# Nanobody changes at a site on a ribonuclease P protein

The target is the protein component of ribonuclease P, the tRNA-processing enzyme, from Bacteroidota. The site spans strand and helix surfaces, nearby loops and the C-terminal tail.

Target sequence: MVTPRKTFRKHERLTGRDAINALMKEGSAMNDRPLRVVGFLTPAPDGAPARVAFAIPKRHVRSAVDRNRIRRRMREAYRLEKDRWYQALNNAGTRCVWLFIWQSAEIPAYKGVHSKLVRLADRWLRTNLPKG

Starting nanobody: QVKLQESGGGLVQPGESLTLSCAVSVRGFSRYNLGWYRQAPGKQREMVASIGKSGFALYLDSVKGRFTVSRDNTKNTVKLQMNSLKPEDTAIYYCNAYLVEGDSSLDYWGQGTQVTVSS

The two are predicted to dock like this:
Amino acid sequence: MVTPRKTFRKHERLTGRDAINALMKEGSAMNDRPLRVVGFLTPAPDGAPARVAFAIPKRHVRSAVDRNRIRRRMREAYRLEKDRWYQALNNAGTRCVWLFIWQSAEIPAYKGVHSKLVRLADRWLRTNLPKG
Amino acid sequence: QVKLQESGGGLVQPGESLTLSCAVSVRGFSRYNLGWYRQAPGKQREMVASIGKSGFALYLDSVKGRFTVSRDNTKNTVKLQMNSLKPEDTAIYYCNAYLVEGDSSLDYWGQGTQVTVSS
């Protein structure tokens, strides 16, 4: 079986202090240890239905090398699964912003990062997307 | 009973302005995030503006600078000021209020108000 190529482009990244501040004030949060997601629905109309950032706080993971490894694993899981989340957002007529936050000193295998991120994003969309 | 009632739609010429208003009969209005969506014939519904419980407003790029959303937590209203209207703004406009707590959500919609910008 050949896995389709997936990309993660610049316009899919959450950037800017104002957007981050809005997220922390307006966002709905969900936890699935060791991950937390904060997100909110937005009418941002660029080419991607979601903008995402990945945070690994120094207070949890001191090593920059380890923080970069965790970030790469989260980004890879996102890149591989995003298309079905994007379809759900498009069908609902909305977009979102997401911040995924790593909240553990442990550095799990890629499979563990992938499964937690996927479950958390799926749960967030199930709860937050408009039903009407 | 929660009720959202939009008003202020109508027929206008390009370049003119309209103010949409939505009265939201809900307890705890200040805790809700509010949004305006629109749907043109044959197109998917799209969010055009949102204003969060802390007052932070976001806009669809095609309306940014022309539309302004505001909320009045005393009167339980959300308004959409629509300036410099274009034919492509023609749609039914819907008010939306939602509140998410944990894994639960409340999600309410108005009936819609027609905005028509003549070509």

All structures and binding effects described here are computed rather than measured. Numbering runs sequentially along each chain, not by an antibody scheme.

Initially, the binder's CDR2 meets target A22, E26, F40 and P43, while CDR3 follows target R123 to K131. Framework residues cover the target's P43 loop and tail. Each mutant is made from, and compared with, the best design so far, called the reference.

## D103E/S104R/D107E

D103E/S104R/D107E, all in CDR3, comes out level in the prediction and is not kept. Binder E103 preserves the salt bridge to target R123, E107 still lies against target P130, and position 104 stays peripheral. The longer acids appear to do much the same work as the shorter ones.

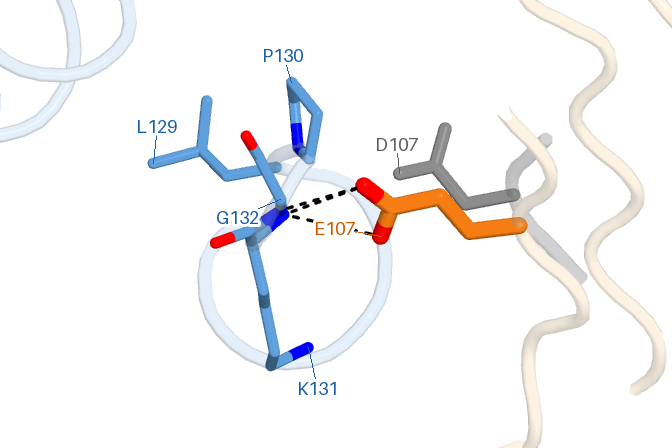
D107E beside target L129 to G132, with the old side chain gray, the new one orange and target residues blue. In every panel, a dashed line is a polar contact in that particular model; only those that persist from model to model count as bonds in the text.

## N33Y/S50T/L58I

N33Y/S50T/L58I is predicted to bind far worse and is dropped. In the reference, binder L58 rests on target F40 and P43, while N33 (CDR1) and S50 (CDR2) only graze the target. Added bulk or branching may spoil this fit, but the mutant has no reliable modelled placement.

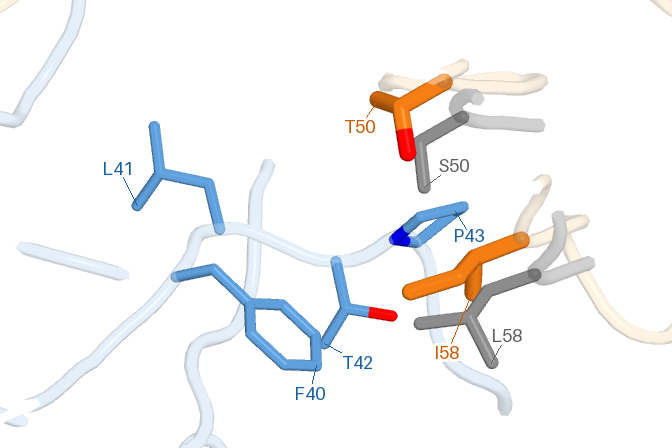
L58I and S50T near target F40 to P43.

## K53N/S54H/D103L

K53N/S54H/D103L falls far behind in the prediction. It replaces the binder serine that hydrogen-bonds to target E26 and the acid that pairs with target R123. Losing these polar partners is a plausible cause, although the new contacts are too uncertain to read.

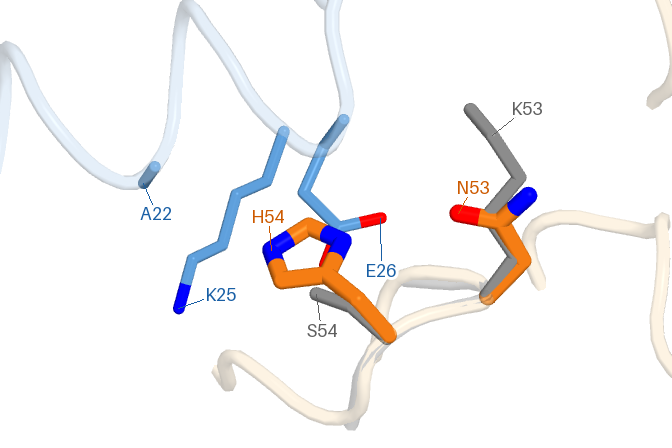
S54H and K53N, overlaid on the reference pose, near target A22, K25 and E26.

## S50L/V100N/D107I

For S50L/V100N/D107I, predicted binding is far worse. Binder L50 reaches target F40, and position 100 trades packing on target N128 for a hydrogen bond to S28. However, I107 cannot make aspartate's bond to the target K131 backbone, and binder R45 and W109 release target G132. A looser hold on the tail may outweigh the gains.

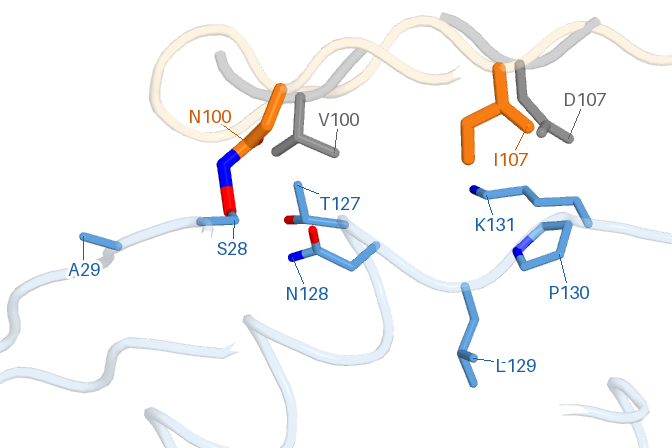
D107I and V100N with target S28, N128, P130 and K131.

## F56W/Y98S/S105Y

F56W/Y98S/S105Y comes out far behind in the prediction. Beforehand, binder F56 lies against target A22 and E26, Y98 skims target L41, and S105 hydrogen-bonds to target T127 and K131. The larger rings may not fit, but the mutant cannot be placed with confidence.

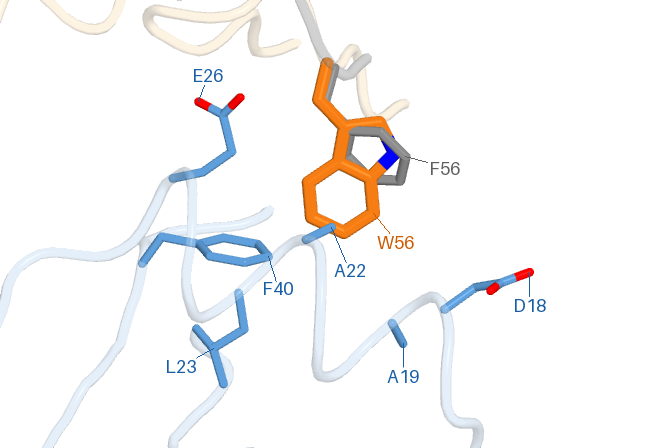
F56W near target A22, E26 and F40.

## N33Q/S105Y

N33Q/S105Y is predicted to bind far worse, again without a dependable complex. Binder N33 scarcely reaches target E26, so suspicion falls on replacing the small, hydrogen-bonding S105 with tyrosine, though that change is not tested alone.

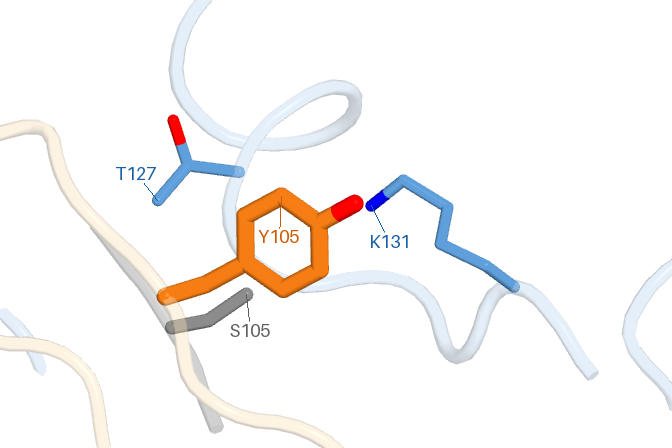
S105Y beside target T127 and K131.

## L58N/S104D/S105Y

The prediction puts L58N/S104D/S105Y far behind, with its placement unresolved. Polar asparagine should suit the target's F40/P43 patch less than leucine does. S105Y recurs with different companions, strengthening the inference that a ring fits poorly beside target T127.

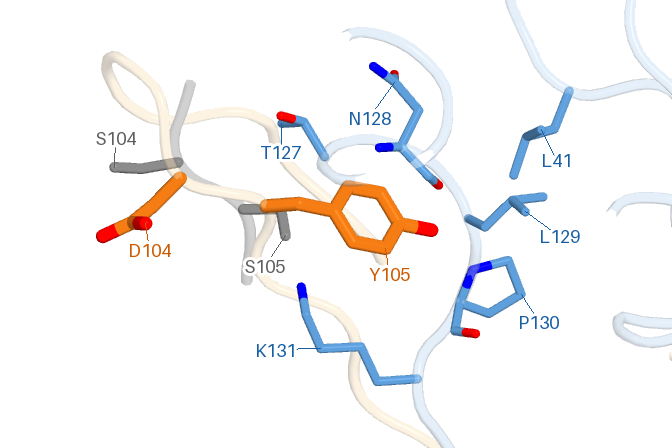
S105Y and S104D, overlaid on the reference pose, near target T127 to K131.

## V100Q/S104L/D107E

V100Q/S104L/D107E is predicted to bind far worse. Binder Q100 keeps valine's contact with target N128 and adds S28 and T127, E107 retains the tail contacts, and L104 has no lasting partner. These contacts do not explain the loss.

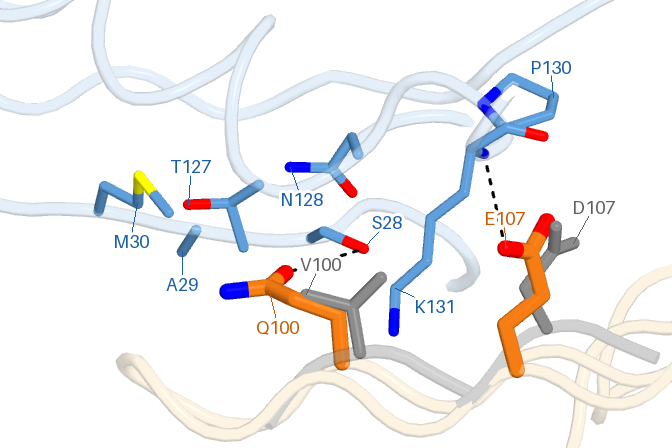
V100Q and D107E with target S28, N128, P130 and K131.

## D103S/D107I

D103S/D107I ends far behind in the prediction, so the starting design remains the reference. Binder S103 loses the salt bridge to target R123, and I107 loses both P130 packing and the K131 backbone bond. This basic stretch of the target appears to favor partners that can pair charges or reach its backbone.

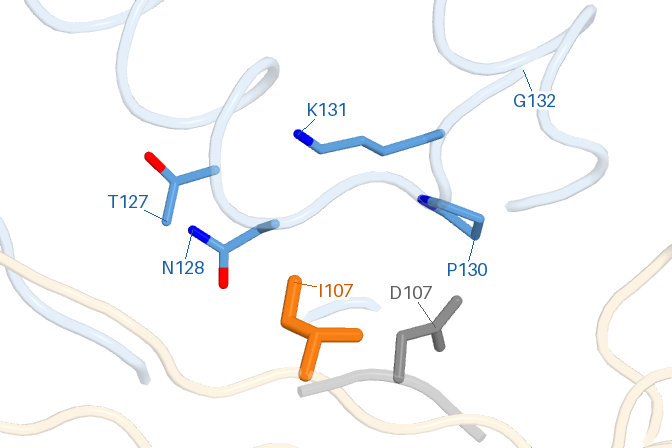
D107I near target T127, P130 and K131.

## F56R/D107Q

F56R/D107Q is predicted to bind better and becomes the reference. Binder Q107 keeps aspartate's contacts and adds a bond to the target L129 backbone, plausibly because an amide both donates and accepts hydrogen bonds. Binder R56 stays against target A22, and its charge may complement nearby E26, though no salt bridge appears. Neither change can be credited alone.

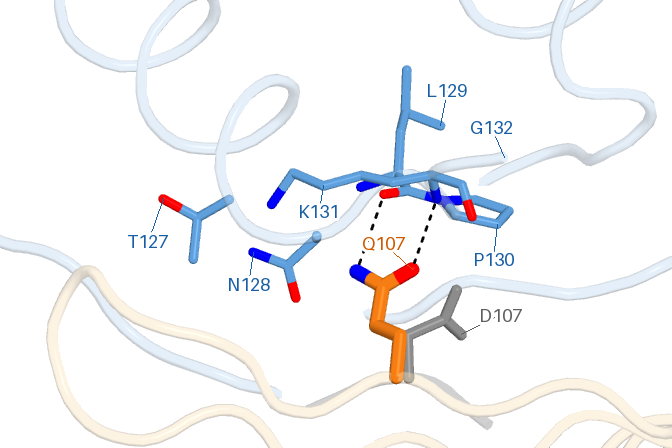
D107Q beside target L129, P130 and K131.

## G52F/A57P/Y98R

G52F/A57P/Y98R comes out ahead in the prediction and is carried forward. Where glycine offered almost nothing, the F52 ring in CDR2 covers target E26 and F40. In CDR3, R98 exchanges packing on target L41 for hydrogen bonding to N128. Binder P57 has no stable target contact but may stiffen CDR2. Any of these could contribute.

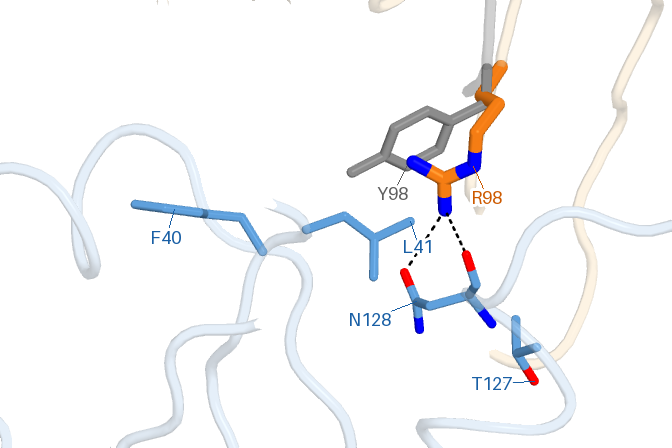
Y98R near target L41 and N128.

## F52K/R98Y

With F52K/R98Y, predicted binding is about the same, and the reference stands. Binder K52 still lies across target E26 and F40 and adds a bond to the L41 backbone, while binder R56 gains a salt bridge to E26. These gains may offset Y98 losing the bonds to target N128.

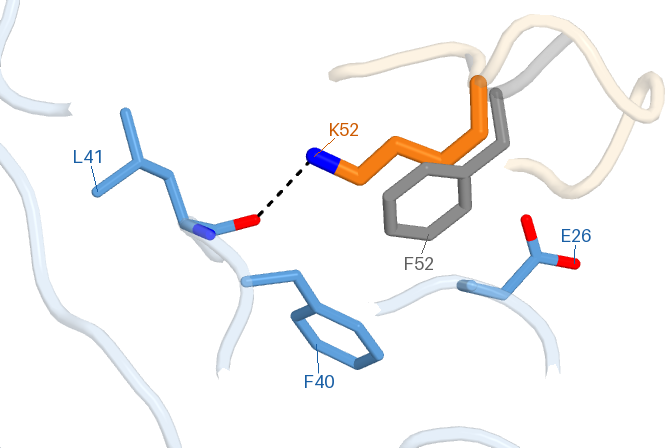
F52K with target E26, F40 and L41.

## R98Q/E101R/Q107D

R98Q/E101R/Q107D is predicted to bind better and takes over as the reference. Binder Q98 retains the bond to the target N128 backbone, D107 gives up the one to L129, and R101 in CDR3 has no consistent partner. Framework R45 gains a bond to the target A92 backbone. The contacts do not clearly explain the improvement, but glutamine at 107 is evidently dispensable.

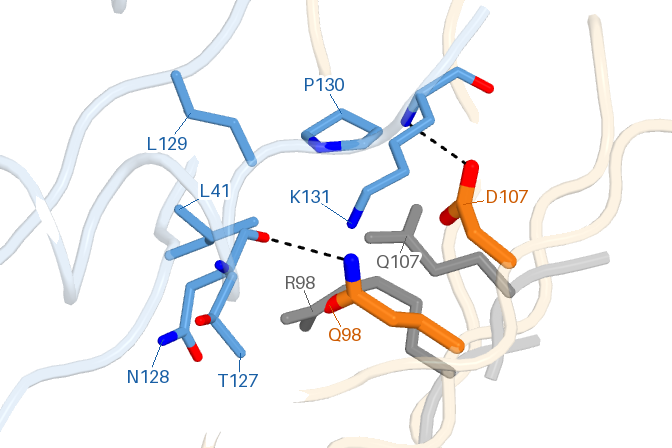
Q107D and R98Q near target N128 to K131.

## S50F/F52W/L58K

S50F/F52W/L58K lands far behind in the prediction. Binder W52 sits on target L41 to P43 and T94 instead of E26 and F40, while K58 swaps leucine's packing for a bond to the L41 backbone. Together with the bulkier F50, this suggests that a crowded CDR2 shifts the binder.

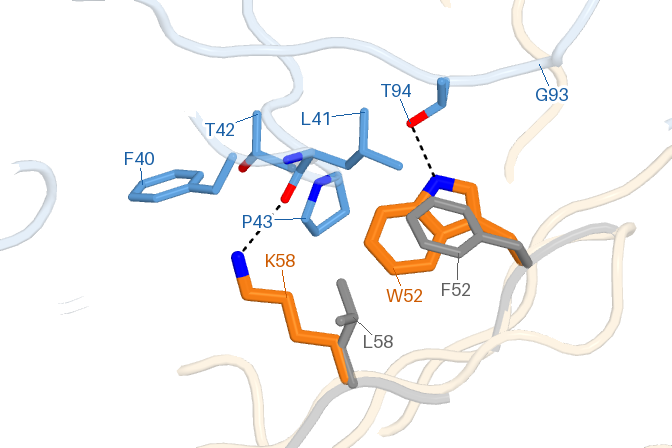
F52W and L58K near target F40 to P43 and T94, with the old binder overlaid on the new pose.

## R56K/S104T/S105Q

R56K/S104T/S105Q draws level in the prediction and is not adopted. Binder K56 keeps contact with target E26 but not A22, and T104 remains marginal. Q105 bonds along the target backbone from T127 to L129, but binder D103 and W109 lose backbone bonds, perhaps cancelling the benefit.

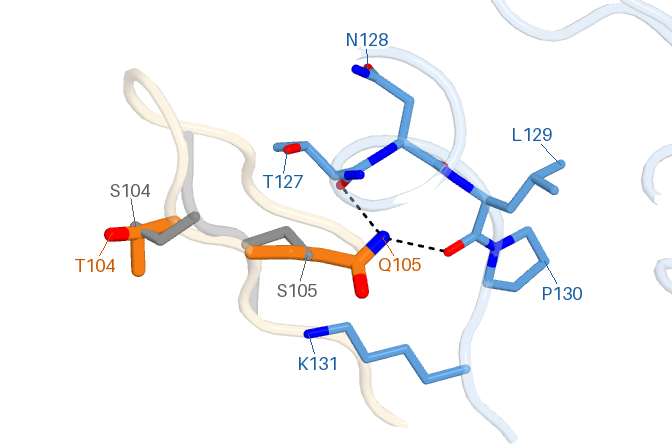
S105Q and S104T beside target T127 to K131.

## G52F/F56R/A57P/Y98Q/E101R

The best design is the reference left by R98Q/E101R/Q107D. It differs from the start by G52F/F56R/A57P/Y98Q/E101R and is predicted to bind far better, with a confidently modelled interface.

Final nanobody: QVKLQESGGGLVQPGESLTLSCAVSVRGFSRYNLGWYRQAPGKQREMVASIFKSGRPLYLDSVKGRFTVSRDNTKNTVKLQMNSLKPEDTAIYYCNAQLVRGDSSLDYWGQGTQVTVSS

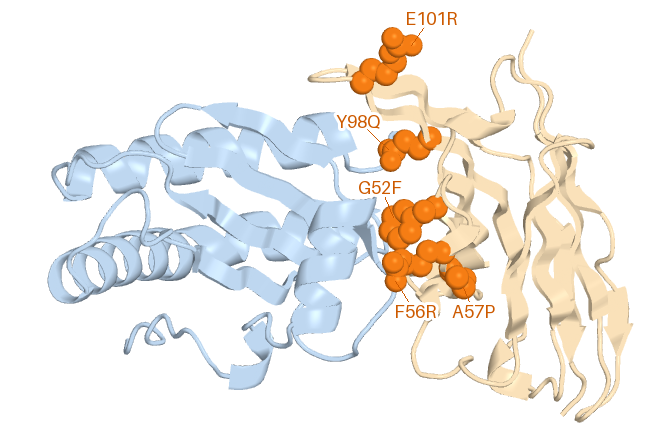
The whole final complex, with the target pale blue, the binder pale orange and side chains that differ from the start as orange spheres.

Around target E26 and F40, the predictions favor a binder side chain at 52 that spans both, either phenylalanine or lysine. They also favor hydrogen-bonding serine at 54, a basic residue at 56, and leucine at 58 against target F40 and P43. Framework M47 and L60 extend that nonpolar contact.

Along the target's C-terminal stretch, the predictions favor an acid at binder 103 for target R123, glutamine or arginine at 98, serine or glutamine at 105, and an acid or amide at 107. Framework R45 and W109 help hold the tail.

The changes to avoid, each seen only in combination, are tyrosine at 105, isoleucine at 107, loss of the acid at 103, amides at 100, larger residues at 33 or 50, tryptophan at 52 or 56, and replacement of L58.